Binder design against the glycine cleavage system H protein

The target was the glycine cleavage system H protein of Rhizobium etli, from a family of small carriers that shuttle a reaction intermediate on a lipoyl arm.

Target sequence: MLKFTAEHEWLELDGDVATVGITTYAVEQLGDLVFVELPEVGKSFSKNDDAATVESVKAASEVYCPLDGEITAVNDAIVADPSLINSDPQGAGWFFKLKLKNRADADGLLDEAAYKELIA

The starting design was an 89-residue minibinder: DDRRDRDDERRREYLRRLRDDIDNYEDQDIEQLIFRLLKRLLRRIRSAGGNSSSYIRRKIRYLLEMILDIIRIYLEFLIRRRYRRRRRQ

Predicted complex (target, then binder):
Amino acid sequence: MLKFTAEHEWLELDGDVATVGITTYAVEQLGDLVFVELPEVGKSFSKNDDAATVESVKAASEVYCPLDGEITAVNDAIVADPSLINSDPQGAGWFFKLKLKNRADADGLLDEAAYKELIA
Amino acid sequence: DDRRDRDDERRREYLRRLRDDIDNYEDQDIEQLIFRLLKRLLRRIRSAGGNSSSYIRRKIRYLLEMILDIIRIYLEFLIRRRYRRRRRQ
Repeated sequence: MLKFTAEHEWLELDGDVATVGITTYAVEQLGDLVFVELPEVGKSFSKNDDAATVESVKAASEVYCPLDGEITAVNDAIVADPSLINSDPQGAGWFFKLKLKNRADADGLLDEAAYKELIA
Repeated sequence: DDRRDRDDERRREYLRRLRDDIDNYEDQDIEQLIFRLLKRLLRRIRSAGGNSSSYIRRKIRYLLEMILDIIRIYLEFLIRRRYRRRRRQ
């Protein structure tokens, strides 16, 4: 199940684990990415905490943790080659996996239709 | 291990592409990128303290290595461009 935040994160839910990344829209606004910093596996975050950082040639941006949870995996491939995010932001360009503290919190996030209206 | 070797190969390929594409960016943009990354590195060092975890130290090392790679690529580019410019003048 796919959910979105107003901060341009996407979540792909599989049970109580969310895979998190940044949307195609966010990537288009940032441009060519050169640096990614990912959270430590095992660390817990609250919703809206700074979880990751991306830098493009022109700007830096924070990636916020979309829901309360614990980091269970990170994508080392995008640290090695940030351009994977440019080429496949909602697939191979994923950032981290988050074990949700409360799966029902995801029900308050934007679905795809609401997100498309937000960025229109 | 196999995952680390694959990531090292991705890193080398990314740096190769950056070296090939460096002239697509304005000098000012690359210089500001280097400055932003240096500020981030200093922030990490100041906040780490004497008892920083191995994870934090690894992040600091990675950020430093990235900055040095970008600087090397950019300086090599500037040197090549200066020699080309002088020959044309």

The site centered on the target's strand residues Val34, Phe35, Glu37 and Glu55, with loops around Asp32 and Val57 and a largely helical stretch from Val79 to Ser83 alongside. The binder faced it with three helices and the loop after helix 1. All structures and binding effects described here were predicted by computation, and none was measured. Each variant was built on the running best and compared with it, beginning with the starting design.

Variant 1. Leu18Ile, in binder helix 1, sent computed binding sharply down. Leu18 had no lasting contact with the target, and the variant could not be placed reliably. Isoleucine branches close to the backbone and may have disturbed the binder's own packing, but the contacts offered no explanation.

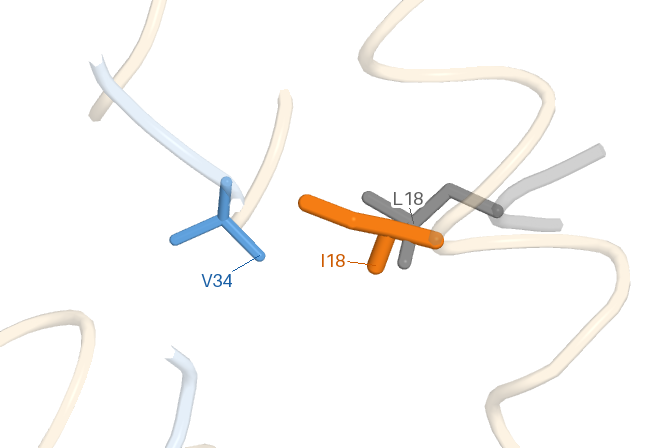
Leu18Ile near target Val34, with the variant overlaid on the earlier pose; in close-ups the old side chain is gray, the new one orange and target residues blue. Dashes in these pictures mark polar contacts in a single prediction; the text counts only contacts that most of the models share.

Variant 2. Lys59His, in helix 3, was computed to be unfavorable. The lysine had rested against target Glu37 and hydrogen-bonded to the backbone of target Leu38. Histidine touched target Phe35 and Glu37 but lost that bond, perhaps for lack of reach. Binder Tyr55 also lost its bond to the target's Glu40 backbone, and a new salt bridge from binder Arg40 to target Glu37 evidently did not compensate.

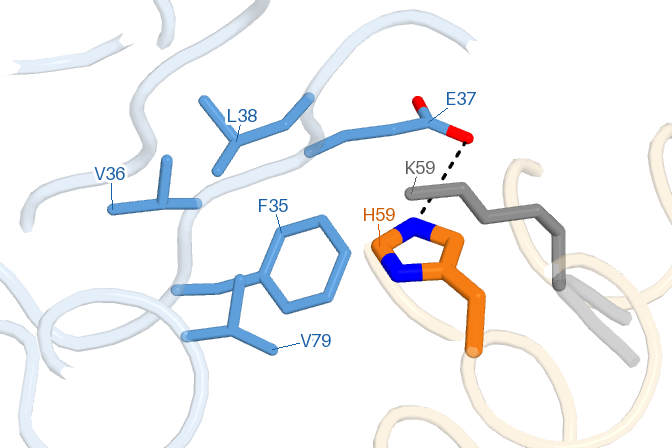
Lys59His with target Phe35, Glu37 and Leu38.

Variant 3. Phe35Leu, in helix 2, left computed binding essentially unchanged. Neither side chain engaged the target consistently, so a smaller hydrophobic residue seemed tolerable here. The change was not kept.

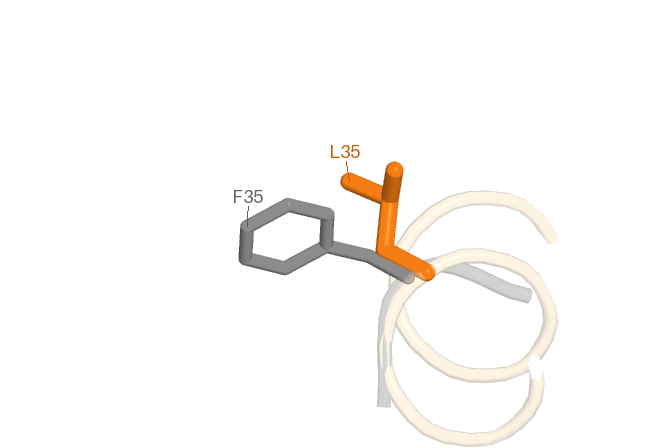
Phe35Leu in the binder, with no target residue near enough to draw.

Variant 4. Arg10Met in helix 1 and Arg44His in helix 2 were together expected to hurt binding badly. Binder Arg10 had lain against target Ala77 and Ala80, while Arg44 had formed a salt bridge with target Glu37. No dependable pose remained. Both changes removed positive charge facing an acidic target, but their effects could not be separated.

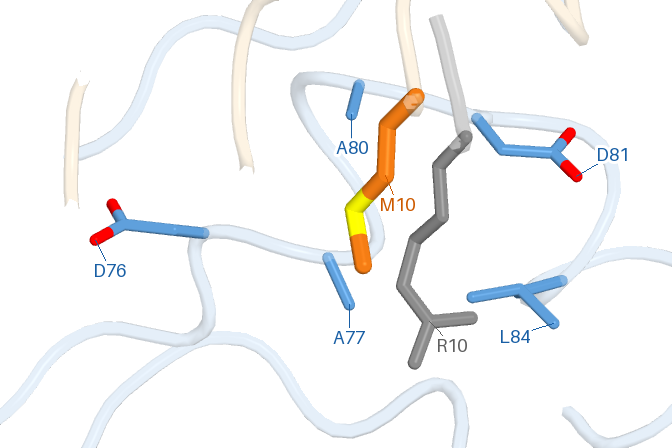
Arg10Met near target Ala77, Ala80 and Asp81, with the variant overlaid on the earlier pose.

Variant 5. With Arg36Val, in helix 2, computed binding went far down. The arginine had paired with target Glu55, hydrogen-bonded to the backbone of Ser56 and Val57, and leaned on Ala59. Valine has neither the reach nor the polar end for that network, which plausibly explained why its pose was uncertain.

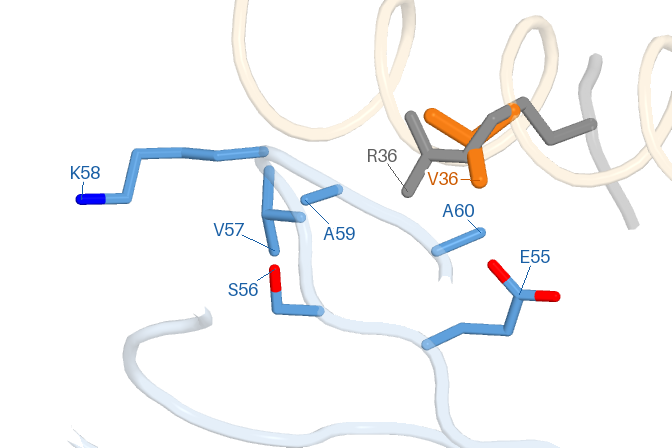
Arg36Val with target Glu55, Ser56, Val57 and Ala59.

Variant 6. Tyr55Arg, in helix 3, lowered computed binding. The tyrosine had hydrogen-bonded to the target backbone from Leu38 to Glu40 and lain against Glu40. Arginine might seem a good partner for that glutamate, but the variant had no trustworthy pose, leaving the cause open.

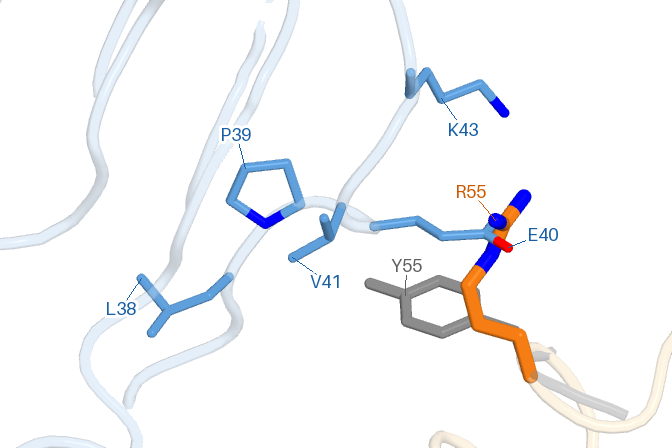
Tyr55Arg near target Leu38, Pro39 and Glu40, with the variant overlaid on the earlier pose.

Variant 7. Asp29Pro and Arg44His, both in helix 2, were computed to be strongly unfavorable as a pair. Binder Asp29 had only grazed target Val57 and Lys58, whereas Arg44 had bridged to target Glu37. Again the binder could not be placed with confidence. The shared failure with variant 4 cast suspicion on His44, but it was never tested alone, and proline could have distorted the backbone.

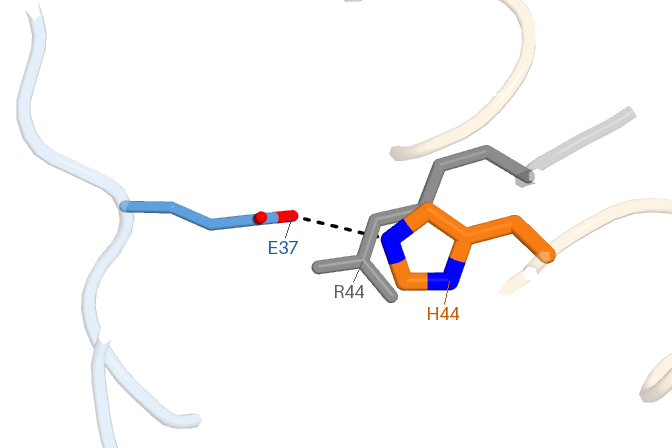
Arg44His with target Glu37.

Variant 8. Arg10Asp, in helix 1, was expected to hurt binding. It replaced the long side chain lying on target Ala77 and Ala80 with a short acid, and the pose became uncertain. Lost reach or repulsion from nearby target Asp81 could have been responsible. Like the methionine tried earlier, aspartate lacked the positive charge.

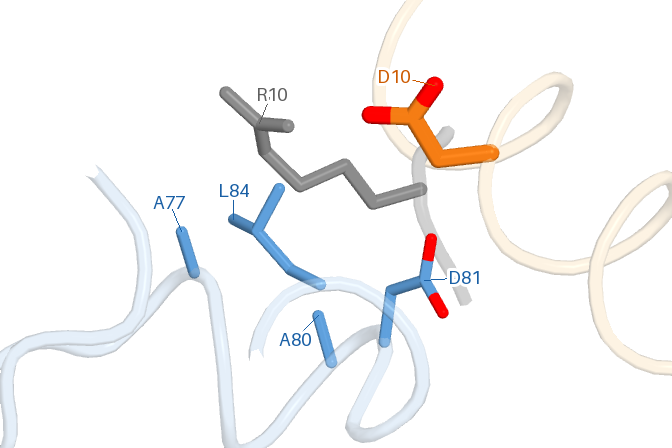
Arg10Asp with target Ala77, Ala80 and Asp81.

Variant 9. Tyr14Ala in helix 1 and Tyr62Asn in helix 3 together made little difference to computed binding. Tyr14 had hydrogen-bonded to the backbone of target Leu33 and touched Asp81 and Pro82, of which alanine kept only Asp81. Tyr62 had contacted target Phe35 and Val79, while asparagine made no persistent contact. Neither tyrosine therefore appeared essential, although offsetting effects were possible. In this pose binder Asp21 also came close to the like-charged target Asp32. The starting design remained the running best.

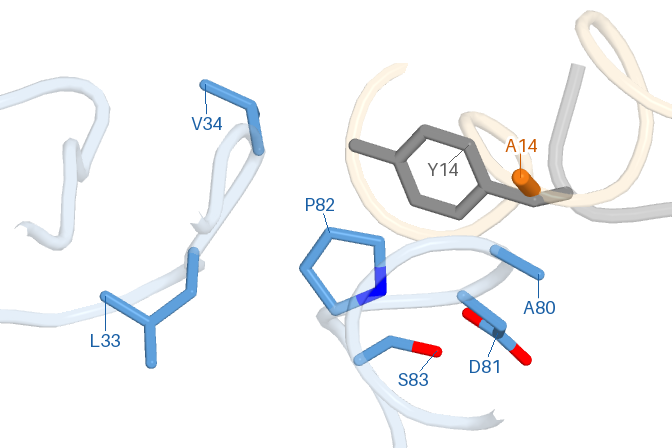
Tyr14Ala with target Leu33, Asp81 and Pro82.

Variant 10. Asp21Arg, in helix 1, raised computed binding. In the running best the aspartate had no regular partner, but arginine reached target Asp32 and formed a salt bridge. The gain probably came from offering a long, positive side chain to an acidic loop. This variant became the running best.

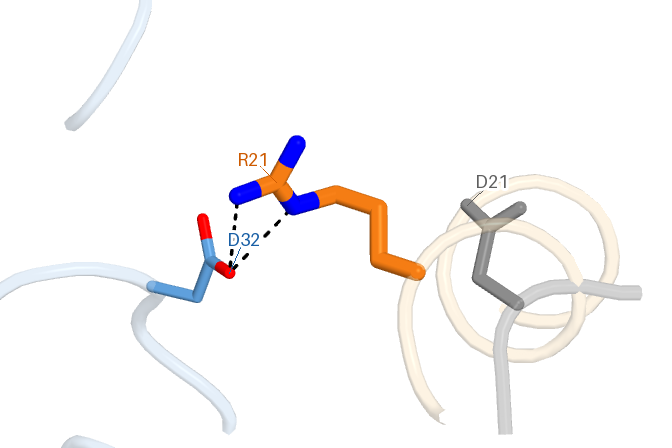
Asp21Arg with target Asp32.

Variant 11. Arg36Tyr, in helix 2, was computed to be highly unfavorable. No reliable pose survived the removal of the arginine's links to target Glu55 and the Ser56 and Val57 backbone. With both valine and tyrosine faring badly, the position appeared to need arginine's charge and multiple hydrogen-bond donors, which bulk alone could not replace.

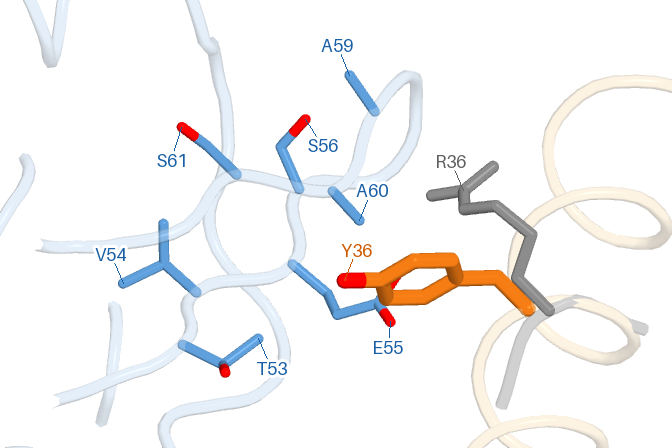
Arg36Tyr near target Glu55, Ser56 and Ala59, with the variant overlaid on the earlier pose.

Variant 12. Tyr14Phe in helix 1 and Tyr55Glu in helix 3 together sent computed binding sharply up. Tyr14 had hydrogen-bonded to the target's Leu33 backbone and lain along Asp81 to Ser83. Phenylalanine instead settled against target Leu33, Val34 and Val57, a hydrophobic patch suited to a ring without a hydroxyl. Glu55 in the binder gave up the tyrosine's bonds to the target's Leu38 and Glu40 backbone and made no steady contact, so losing those bonds was unlikely to be the whole explanation for variant 6. Elsewhere, binder Tyr25 gained a bond to the target's Asp32 backbone, and binder Arg17 exchanged its bond to target Ser83 for simple contact. Neither change could be credited alone, and both were carried into the new running best.

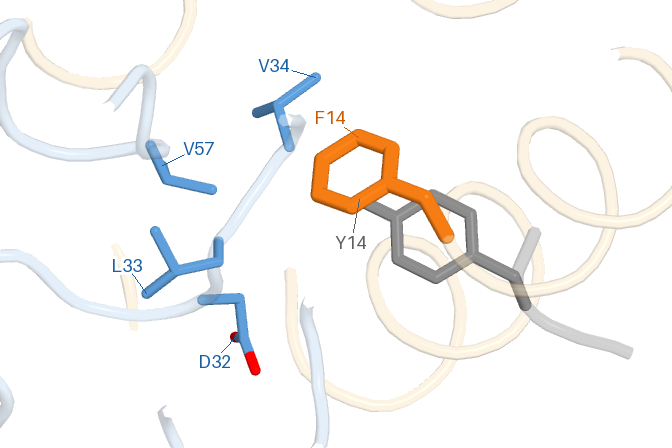
Tyr14Phe with target Leu33, Val34 and Val57, with the old binder overlaid on the new pose.

Variant 13. Leu33Val, in helix 2, brought computed binding down. The binder's leucine had spanned target Val34, Glu55 and Val57, but valine reached only Val57. Binder Phe14 also slipped off target Leu33 and Val57, and binder Tyr25 lost its bond to the target's Asp32 backbone. The shorter side chain seemed to loosen the whole cluster.

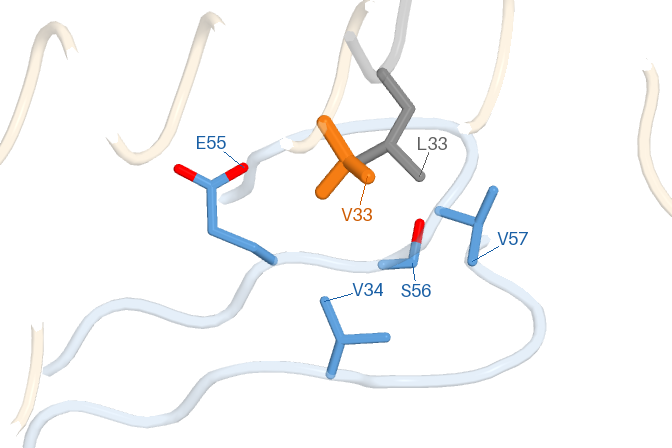
Leu33Val in the binder, with target Val34, Glu55 and Val57.

Variant 14. Asp69Gln, in helix 3, was expected to hurt binding greatly. Neither residue held a contact with the target, yet binder Phe14 shifted from target Val57 toward Asp81 and Pro82. Binder Tyr25 lost its backbone bond to target Asp32, and binder Arg17 left target Ser83. The effect was presumably indirect, by a route the contacts did not reveal.

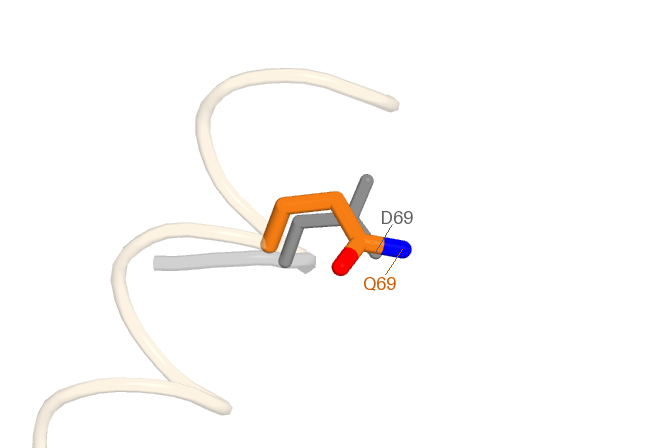
Asp69Gln, with the old binder overlaid on the new pose and no target residue near enough to draw.

Variant 15. Computed binding fell steeply with Met66Ile, in helix 3. The methionine had rested against target Val34, and the isoleucine variant had no convincing pose. A flexible, unbranched chain may have fitted where a shorter, branched one could not.

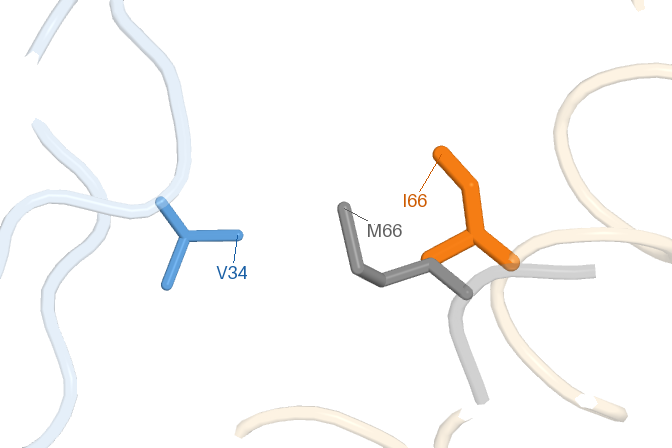
Met66Ile near target Val34, with the variant overlaid on the earlier pose.

Variant 16. Ile22Tyr, in helix 1, was computed to be very unfavorable. Neither side chain stayed in touch with the target, and the only contact lost was between binder Arg17 and target Ser83. That seemed too little to explain the drop, though the larger ring may have crowded the binder's own helices.

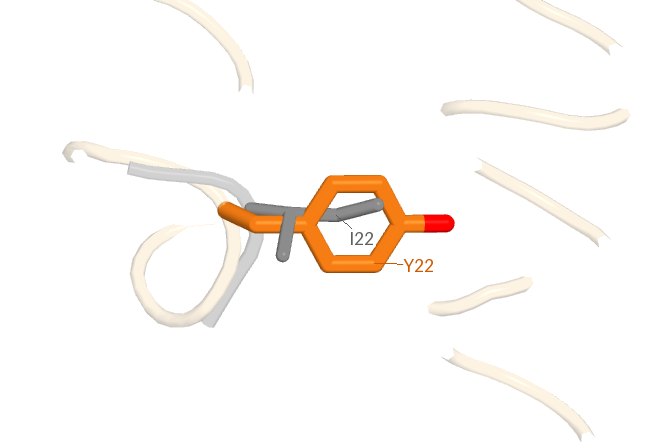
Ile22Tyr, with the old binder overlaid on the new pose and no target residue near enough to draw.

Variant 17. Arg21Ala, in helix 1, drove computed binding far down. Alanine could not form the salt bridge to target Asp32, and the pose became unreliable. Since arginine had also outperformed aspartate, the benefit appeared to come from the bridge itself and not merely from removing an acid.

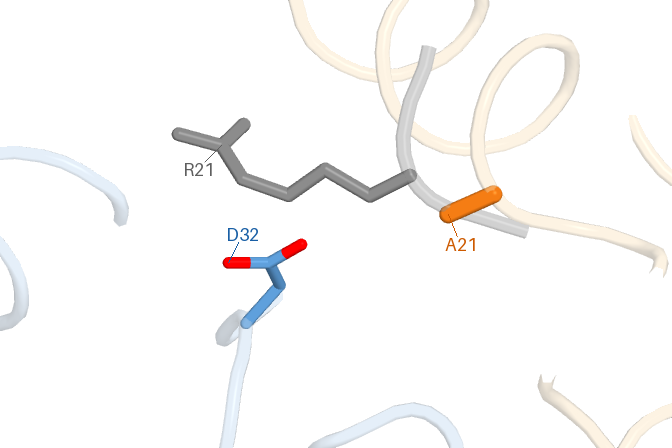
Arg21Ala with target Asp32.

Variant 18. Tyr25Ile, in the loop after helix 1, was expected to hurt binding severely. The tyrosine had hydrogen-bonded to both the side chain and backbone of target Asp32 while lying against Val57 and Lys58. Isoleucine offered neither a hydroxyl nor a flat ring, a likely reason that no credible pose emerged.

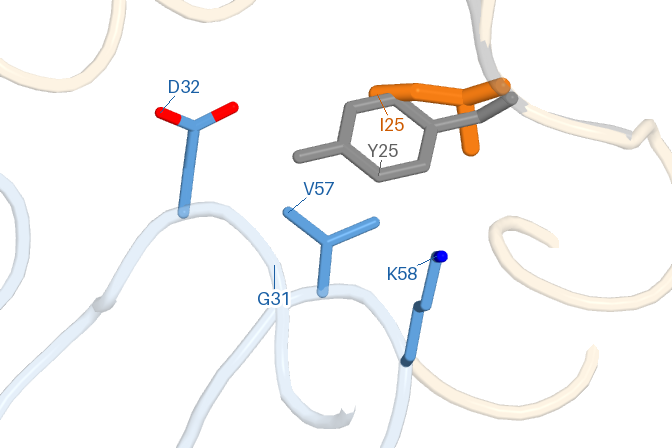
Tyr25Ile near target Asp32, Val57 and Lys58, with the variant overlaid on the earlier pose.

The best design overall was variant 12, carrying Tyr14Phe, Asp21Arg and Tyr55Glu. Its predicted binding was far better than that of the start, and its interface was modelled with confidence.

Final sequence: DDRRDRDDERRREFLRRLRDRIDNYEDQDIEQLIFRLLKRLLRRIRSAGGNSSSEIRRKIRYLLEMILDIIRIYLEFLIRRRYRRRRRQ

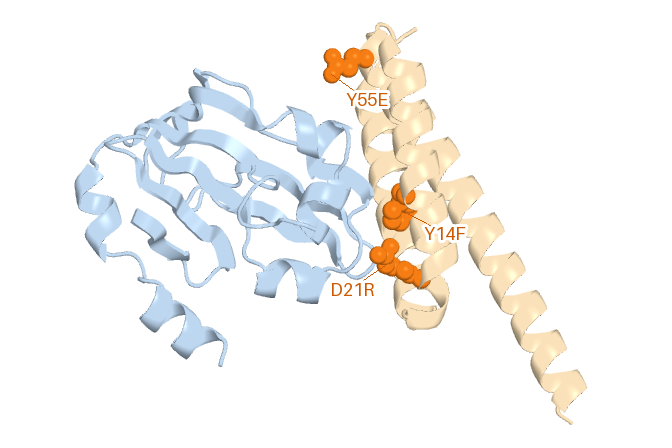
The final complex, with the target in pale blue, the binder in pale orange and side chains that differ from the start as orange spheres.

The predictions favored a binder that covered the target's hydrophobic patch and met the surrounding acids with long, positive side chains. The best-supported polar positions were binder Arg36, at target Glu55 and the adjoining backbone, and binder Arg21 and Tyr25, at target Asp32. Binder Arg40 and Arg44 added salt bridges to target Glu55 and Glu37, though neither was tested alone. Binder Arg10, against target Ala80 and Pro82, was preferred to an acid.

Over target Val34 and Val57, the models favored leucine at binder position 33 and methionine at 66. Phenylalanine at 14 joined them, but its predicted benefit was seen only together with glutamate at 55. Binder Leu37 and Leu63, both untested, covered target Phe35. The changes to avoid were those that shortened the hydrophobic side chains at 33 and 66, removed the charge at 21 or 36, or took the tyrosine from 25. Histidine at 59 and arginine at 55 were also disfavored in the starting design. Binder Leu18, Ile22 and Asp69 were best left alone, since the replacements tried there carried large predicted costs despite the absence of steady target contacts.